Design review of an antibody Fv against a SPOR domain-containing protein

The target was a SPOR domain-containing protein from a Saprospiraceae bacterium, with this sequence: MDSNTETAVKEYNNNQLAQTMIPVYTIQFKITSDRHEMERELATFRNEYNLKPKWTQKGPYYYLKAGAYRTKLEGYADMKAISTKYPGAFYRRKVKKQLILD

The starting Fv, numbered sequentially along each chain, was: VH: QVQLQETGGGLVQPGGSMKISCVTSGFTFSENEMSWVRQSPGKGLEWVAEIDIKADGSTTYYAPSVKGRFTVSRDDSQNMVYLQMNNLRAEDTGIYYCAQPDIDLQVLKYWGQGTTVTVSS VL: DIVLTQTPLTLPVSPGQRATISCRASQSLNSDLRLLLNWYQQKPGQPPKLLVHALSVLASGVPARFSGSGSGTDFTLTIHPVEPEDFATYYCQQKSRGLWTFGGGTKLEIK

Folding the sequences together gives this model.
């Protein structure tokens, strides 16, 4: 097996491993410490976007999130739309299985 | 330990071109976005460019001040990120840092030592 | 987008005193943008180093004499008491719509 063929096989295998270890992105679009604001924002978001939003809590803050993407390219249209209203929106990299199940 | 080392800076005439490089170690390069930030006495710190990981299509992003003139690229096999700078202007003069963002914290977490680019006739 | 204006440009203080560095945003930051405001410290001949993230959370190894706070358009980094190793340039930084922006910097100098 020549060196070019061996290199091509190695690159193929590495690409397959990278695909099976898929980083899971979600879009974090809002943070608030006010539970009523959180509930209003979730309801408004559901009405305005074709995505089911959810929240997590850390200390006094609620972190509002939506979408689950295997790549940033998969979420591009959603990120563009969300960023119009929520300029602080960004991809959060999650490895926990619950992001994938939603 | 994370290490970032920029090379390739120097003197260049206005309108000229230059390519600078950043070699990295101590982290999984292919799983990390990379950024370029420059610093000048007149403007301080200014973000220049960023490149996504290959799994995200190696998408590139540019500050308005350099868009169309600069190209960021990466070589995952060599753990290197590059910045090709064309049609250079005096205001491009500065120290150029490569940096590793932390996307979950939205910070520039690790910085190289910088390489100096001087655009002067 | 959002412009960050730091004052003063140069802040002379004596060791042991309080230093207050201001960062003003060109528009009001709501709670999510406010928690994307960061501070960096840069000593001469060195790259910047992360000091504070998420408005008020100290980076690893940063001593408790540093604190960040603010809301609306007005944000501050406070150093109390100032130690000799704190004489450096400080930058605020914000990210919105994918753009990283920095303040112009404040040089903390020995008085």
């Amino acid at each position: 097996m020549d060196s070019n063929t061996e290199t091509a096989v190695k690159e193929y295998n590495n690409n397959q491993l990278a695909q099976t270890m898929i980083p899971v992105y979600t879009i974090q679009f809002k943070i608030t410490s006010d539970r009523h604001e959180m509930e209003r924002e979730l309801a408004t978001f559901r009405n305005e976007y074709n995505l089911k939003p959810k929240w997590t809590q850390k200390g006094p803050y609620y972190y509002l999130k939506a979408g689950a993407y295997r790549t940033k390219l998969e979420g591009y249209a959603d990120m563009k739309a969300i960023s119009t209203k929520y300029p602080g929106a960004f991809y959060r990299r999650k490895v926990k299985k619950q992001l994938i199940l939603d | 330990q994370v290490q970032l080392q920029e090379t390739g800076g120097g003197l260049v005439q206005p309108g000229g071109s230059m390519k600078i490089s950043c070699v990295t170690s101590g982290f999984t390069f292919s799983e990390n976005e990379m950024s370029w930030v420059r610093q000048s006495p007149g403007k301080g710190l200014e973000w220049v460019a960023e490149i996504d990981i290959k799994a995200d299509g190696s998408t590139t992003y540019y500050a308005p001040s350099v868009k169309g003139r600069f190209t960021v690229s990466r070589d995952d096999s060599q753990n290197m990120v590059y910045l090709q700078m064309n049609n250079l202007r005096a205001e491009d003069t500065g120290i150029y840092y490569c940096a590793q963002p932390d996307i979950d914290l939205q910070v520039l977490k690790y910085w190289g030592q910088g390489t100096t680019v001087t655009v002067s006739s | 987008d959002i412009v960050l204006t730091q004052t003063p440009l140069t802040l002379p203080v004596s060791p042991g005193q309080r230093a207050t560095i201001s960062c003003r945003a060109s528009q009001s930051l709501n709670s999510d943008l406010r928690l994307l405001l960061n501070w960096y410290q840069q000593k001469p001949g060195q790259p910047p180093k992360l000091l504070v993230h998420a408005l008020s959370v100290l980076a690893s190894g940063v001593p408790a004499r540093f604190s960040g706070s603010g809301s609306g358009t007005d944000f501050t980094l406070t150093i109390h008491p100032v130690e000799p190793e704190d004489f450096a340039t400080y930058y605020c930084q914000q990210k919105s719509r994918g753009l990283w922006t920095f303040g112009g910097g404040t040089k903390l100098e020995i008085k």

All structures and effects on binding described here were computed, and none was tested by experiment.

The first trial, heavy A55I, was predicted to leave the binder about as potent as the starting design, which served as the initial template. In CDR-H2, A55 had only grazed target T71. Isoleucine reached target L17 and M21, both suitable partners for a hydrophobic side chain, but neighboring heavy D56 lost its contact with T71. The gain and the loss may have cancelled, and the template kept its alanine.

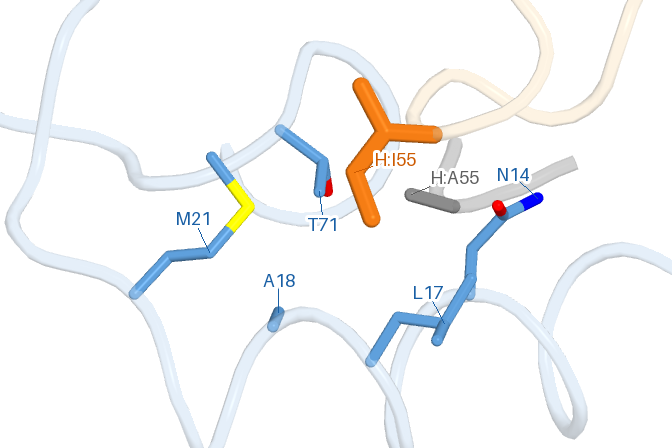
Heavy A55I near target L17, M21 and T71, with the old side chain in gray, the new one in orange and target residues in blue. Dashes in these pictures mark polar contacts in a single prediction; the text goes by what most predictions agree on, which may be fewer bonds.

For binding to the target, the next mutation, light S31L, was predicted to be beneficial. This CDR-L1 serine had formed a hydrogen bond to the backbone of target I31. Leucine gave up that bond and settled against target I31, T32 and Y61. Nearby, light D32 gained a salt bridge with target K30, while light L33 lost touch with target G88. Covering the aliphatic and aromatic surface of these strand residues was probably worth more than the serine's hydrogen bond. Light L31 became part of the template.

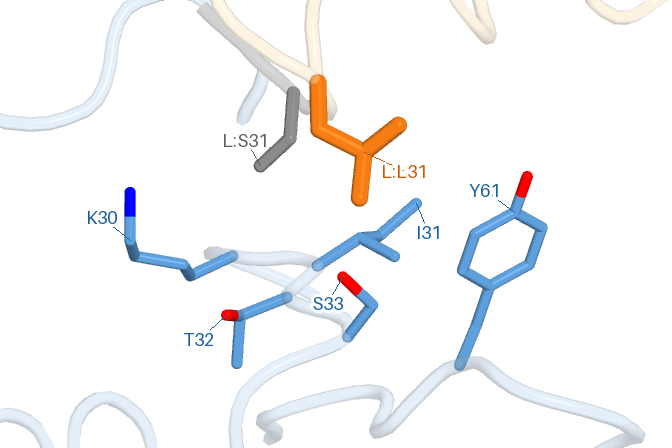
Light S31L with target K30, I31, T32, S33 and Y61.

The modeled binding outlook for heavy Q106M was strongly negative. The CDR-H3 glutamine had rested against target F90, and with methionine the complex could not be placed reliably, so there were no new contacts to compare. Methionine is ordinarily a good partner for an aromatic ring, which left the result unexplained, although the glutamine amide may have helped hold the loop in shape. The mutation was dropped.

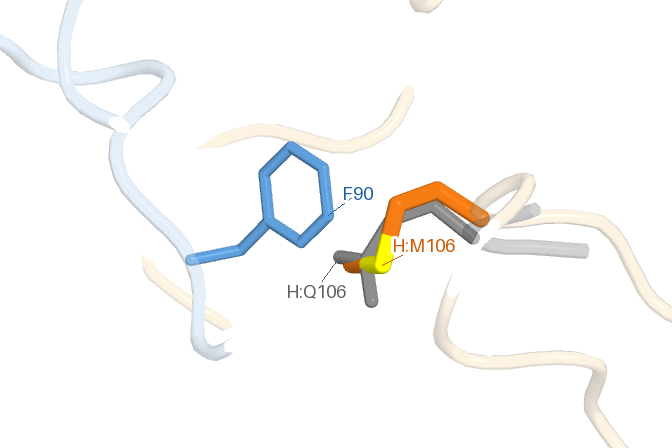
Heavy Q106M with target F90.

Modeling of heavy D104N indicated improved binding. This CDR-H3 aspartate had lain against target R93 and hydrogen-bonded to its backbone, while its own backbone bonded to target R92. Asparagine preserved these interactions and also nestled against R92. Elsewhere, heavy E31 gained a salt bridge with target K96, and heavy I103 lost a contact with target Y25. Despite the arginines beside it, the aspartate had formed no salt bridge, so a neutral amide may have supplied the same hydrogen bonding at a lower cost of shedding water. Heavy N104 joined light L31 in the template.

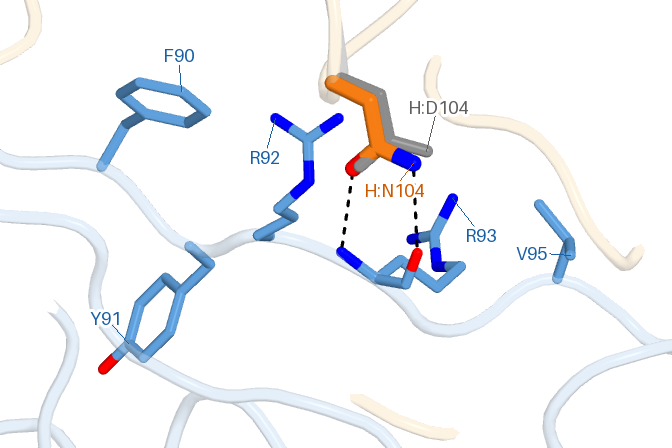
Heavy D104N with target F90, Y91, R92, R93 and V95.

Against the updated template, the light D32Y variant lost heavily on predicted affinity. In that template, the CDR-L1 aspartate sat against target K30 and I31. The tyrosine variant yielded no trustworthy binding arrangement. A large ring may not have fitted so close to the target strand, though that could not be confirmed from contacts. Aspartate was retained.

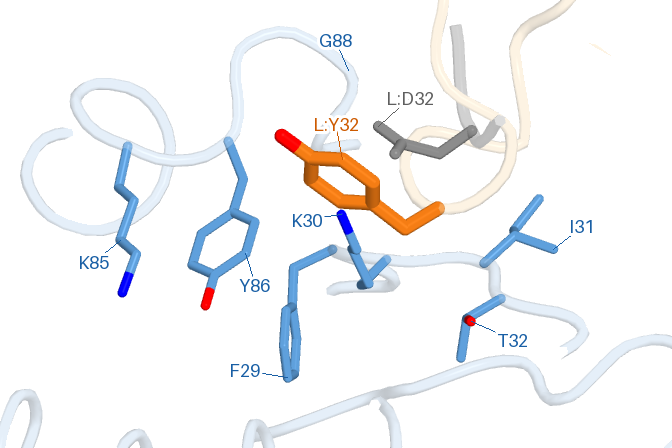
Light D32Y, with the variant laid onto the earlier design's pose, near target K30, I31, Y86 and G88.

Of the template and the heavy A55L variant, the better predicted binder was the variant. Where alanine had just brushed target T71, leucine made full contact with both T71 and M21. Unlike isoleucine at this position, it did so without costing heavy D56 its contact with T71. The two side chains are equally large and similarly hydrophobic, so shape was the likely difference: leucine branches farther from the backbone, which may have let it fit beside D56. Heavy L55 was carried forward with the two earlier mutations.

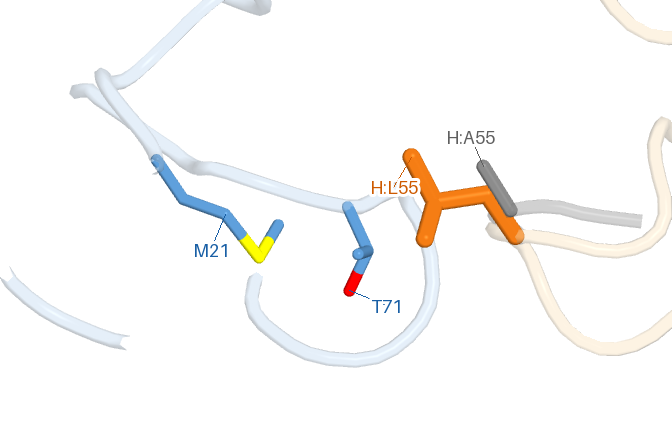
Heavy A55L with target M21 and T71.

Light L35F was expected to leave the binder roughly as potent as the template. Leucine at this CDR-L1 position lay against target I31 and Y61, and phenylalanine met the same residues. The patch apparently accepted either an aliphatic or an aromatic partner, and the larger ring found nothing further to touch. The template kept leucine.

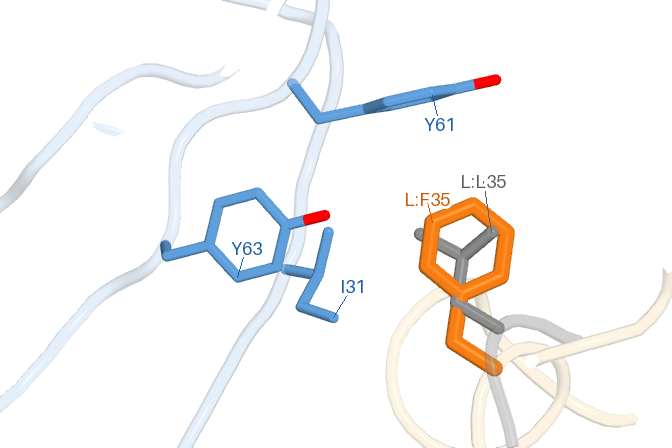
Light L35F with target I31, Y61 and Y63.

For predicted binding, light R97Y was essentially neutral. The CDR-L3 arginine had hydrogen-bonded to the backbone of target S83, leaned on target P87 and shared a backbone-to-backbone hydrogen bond with that proline. Tyrosine lost the bond to S83 but maintained both interactions with P87. This suggested that main-chain pairing and coverage of the proline mattered more than the positive charge. Arginine stayed in place.

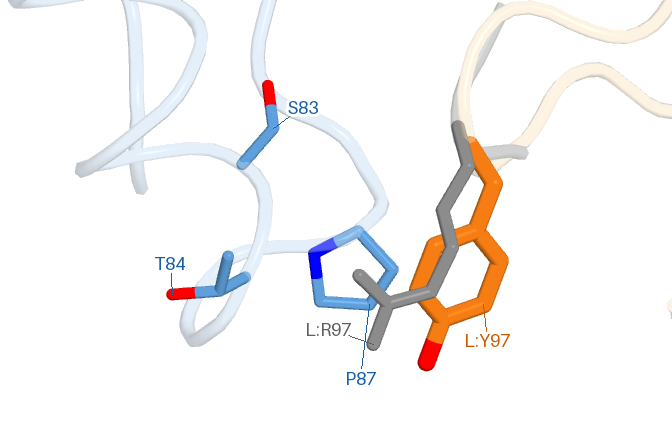
Light R97Y with target S83, T84 and P87.

The computed outlook for heavy D56N was negative. This CDR-H2 aspartate had hydrogen-bonded to target Y25 and to the backbone of target K72, while fitting closely against Y25, T71 and K72. Asparagine kept the hydrogen bonds and the contact with K72, but no longer fitted snugly against Y25 or T71. Heavy E33 also lost its salt bridge with target R93. The carboxylate probably suited the positive surroundings of K72 and helped organize the neighboring contacts, so the swap that had helped at heavy 104 did not transfer here. D56 was kept.

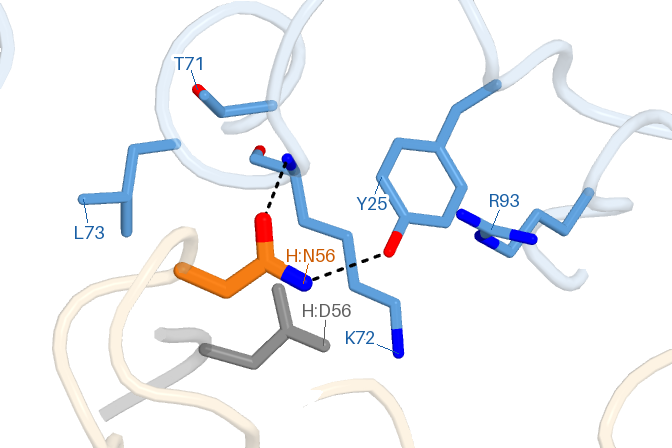
Heavy D56N with target Y25, T71, K72, L73 and R93.

For heavy E33D, the model indicated impaired binding. The CDR-H1 glutamate had formed salt bridges with both target K72 and R93, whereas aspartate reached only K72. The charge was unchanged, so the missing methylene most likely left the side chain too short to span the two basic residues. The template was not altered.

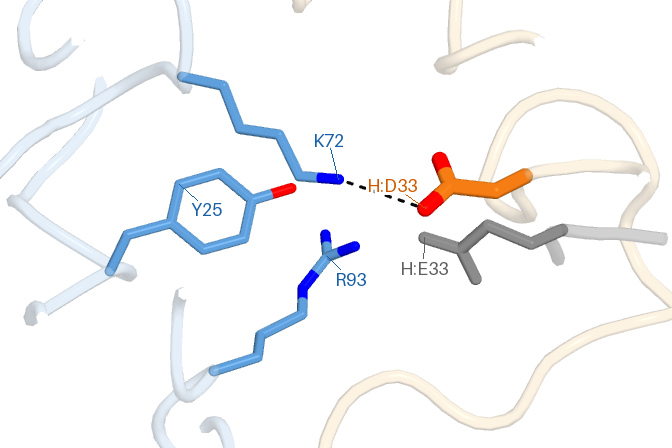
Heavy E33D with target Y25, K72 and R93.

Against the template, the heavy Q106I variant lost by a wide margin in computed affinity. Isoleucine touched target F90 just as glutamine had, so the contacts did not account for the drop. Together with the methionine result, it suggested that a hydrophobic side chain facing F90 was not enough and that the polar amide had some further role. Glutamine remained.

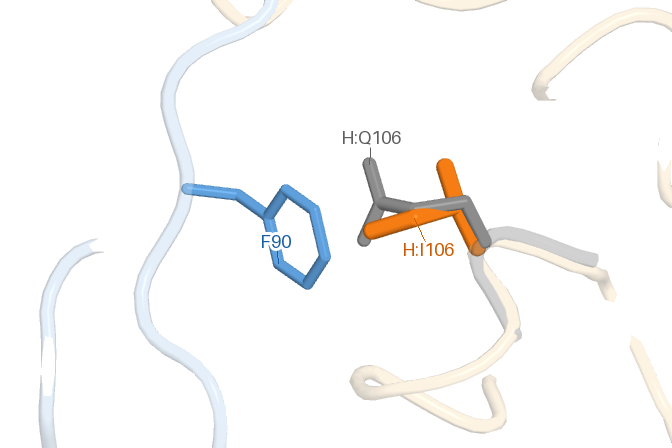
Heavy Q106I with target F90.

Between the template and the light D32S variant, neither was clearly the better binder in the prediction. Serine gave up the aspartate's close fit against target K30 and I31 and instead formed a hydrogen bond to the I31 backbone. That bond may have offset the loss, and the tie implied that a negative charge was not essential here. The template continued with D32.

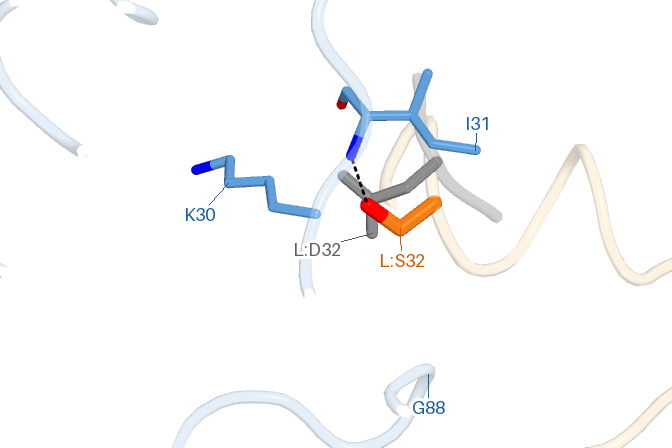
Light D32S with target K30, I31 and G88.

Light D32N was predicted to make the binder less potent than the template. Asparagine stayed against target I31, lost the aspartate's contact with K30 and hydrogen-bonded to the backbone of target G88. Serine had also lost K30, so that alone could not explain the decline. One reading was that the bond to G88 compensated less well than serine's bond to I31, in a site that seemed sensitive to both bulk and hydrogen-bond geometry. The mutation was not adopted.

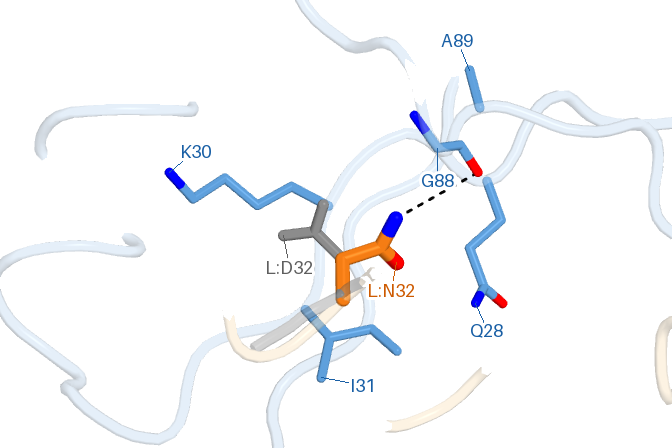
Light D32N with target K30, I31 and G88.

For modeled binding, light L35P was severely detrimental. Proline still touched target I31 and Y61, as leucine had, but the Fv shifted on the target. Light L36 picked up contacts with target I31 and F90, while light L31 came away from Y61, light L33 from P87 and heavy D52 from K72. Since phenylalanine had been tolerated here, proline's short ring and constrained backbone probably distorted CDR-L1, with consequences that reached the heavy chain. Leucine was retained.

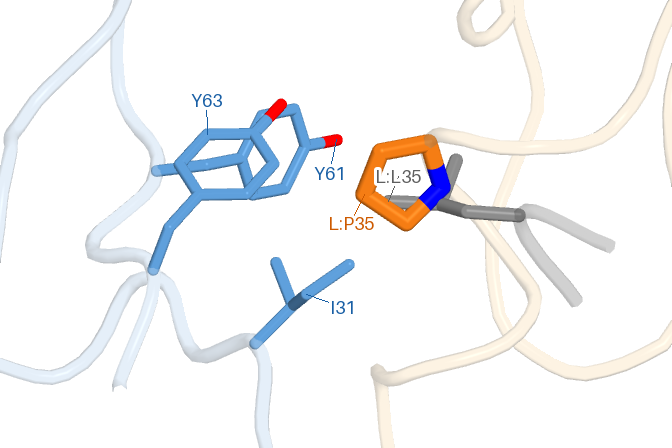
Light L35P with target I31, Y61 and Y63.

The predicted binding outlook for heavy N104D, which restored the starting residue, was negative. Aspartate kept the contact with target R93 and the hydrogen bond to its backbone, but lost the asparagine's contact with R92. This mirrored the earlier comparison, now with heavy L55 present, and supported a preference for the neutral amide. N104 stayed in the template.

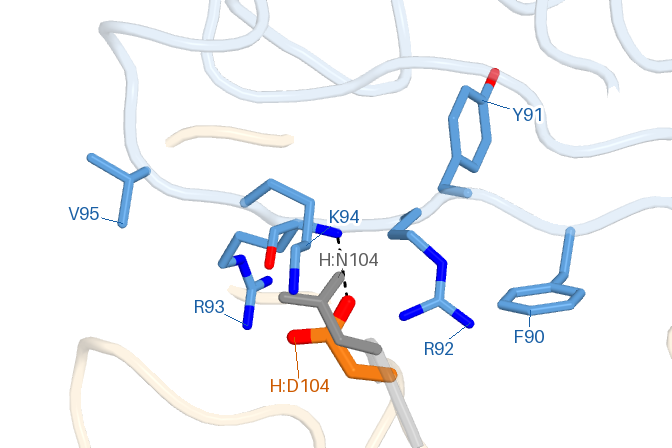
Heavy N104D with target F90, Y91, R92, R93, K94 and V95.

Modeling of heavy N104L pointed to greatly impaired binding. Asparagine had lain against target R92 and R93 and bonded to the R93 backbone. Leucine, which has no side-chain hydrogen-bonding group, only skimmed F90 and R92, and the binder moved out of its earlier position. Removing the aspartate's charge was therefore unlikely to be the whole benefit of asparagine, as the site also seemed to need a polar partner for the target's backbone. The mutation was discarded.

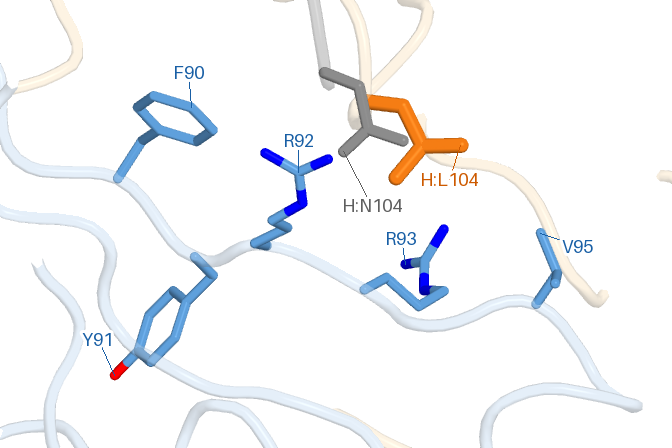
Heavy N104L with target F90, Y91, R92, R93 and V95.

The best design overall combined light S31L, heavy D104N and heavy A55L. It was predicted to bind far better than the starting Fv, and its interface was modeled with confidence. Its sequence was: VH: QVQLQETGGGLVQPGGSMKISCVTSGFTFSENEMSWVRQSPGKGLEWVAEIDIKLDGSTTYYAPSVKGRFTVSRDDSQNMVYLQMNNLRAEDTGIYYCAQPDINLQVLKYWGQGTTVTVSS VL: DIVLTQTPLTLPVSPGQRATISCRASQSLNLDLRLLLNWYQQKPGQPPKLLVHALSVLASGVPARFSGSGSGTDFTLTIHPVEPEDFATYYCQQKSRGLWTFGGGTKLEIK

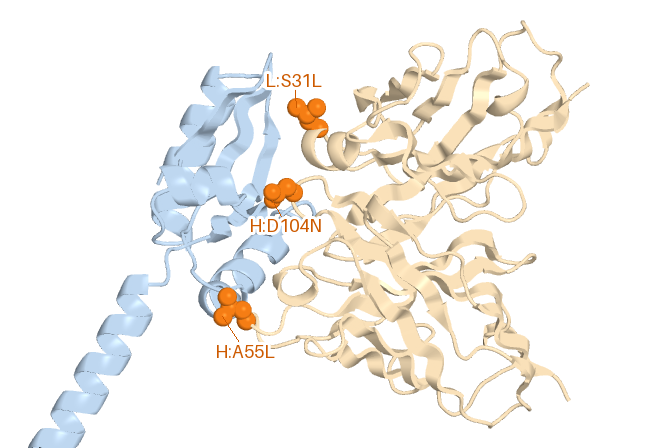
The whole final complex, with the target in pale blue, the binder in pale orange and the side chains that differ from the start as orange spheres.

Taken together, the predictions favored acidic side chains around target K72 and R93: a glutamate at heavy 33, long enough to reach both, and an aspartate at heavy 56 beside Y25 and K72. Salt bridges from heavy D52 to K72 and heavy E31 to K96 added to this region, though neither position was varied. Along target R92 and R93, they favored a neutral hydrogen-bonding amide at heavy 104, and facing F90, glutamine at heavy 106. Hydrophobic coverage paid off with leucine at heavy 55, against target M21 and T71, and at light 31, against target I31, T32 and Y61. Light 35 accepted leucine or phenylalanine, light 32 aspartate or serine, and light 97 arginine or tyrosine over target P87. The predictions argued against shortening heavy E33, neutralizing heavy D56 or restoring aspartate at heavy 104, and against hydrophobic replacements at heavy 104 or 106, tyrosine or asparagine at light 32, and proline at light 35.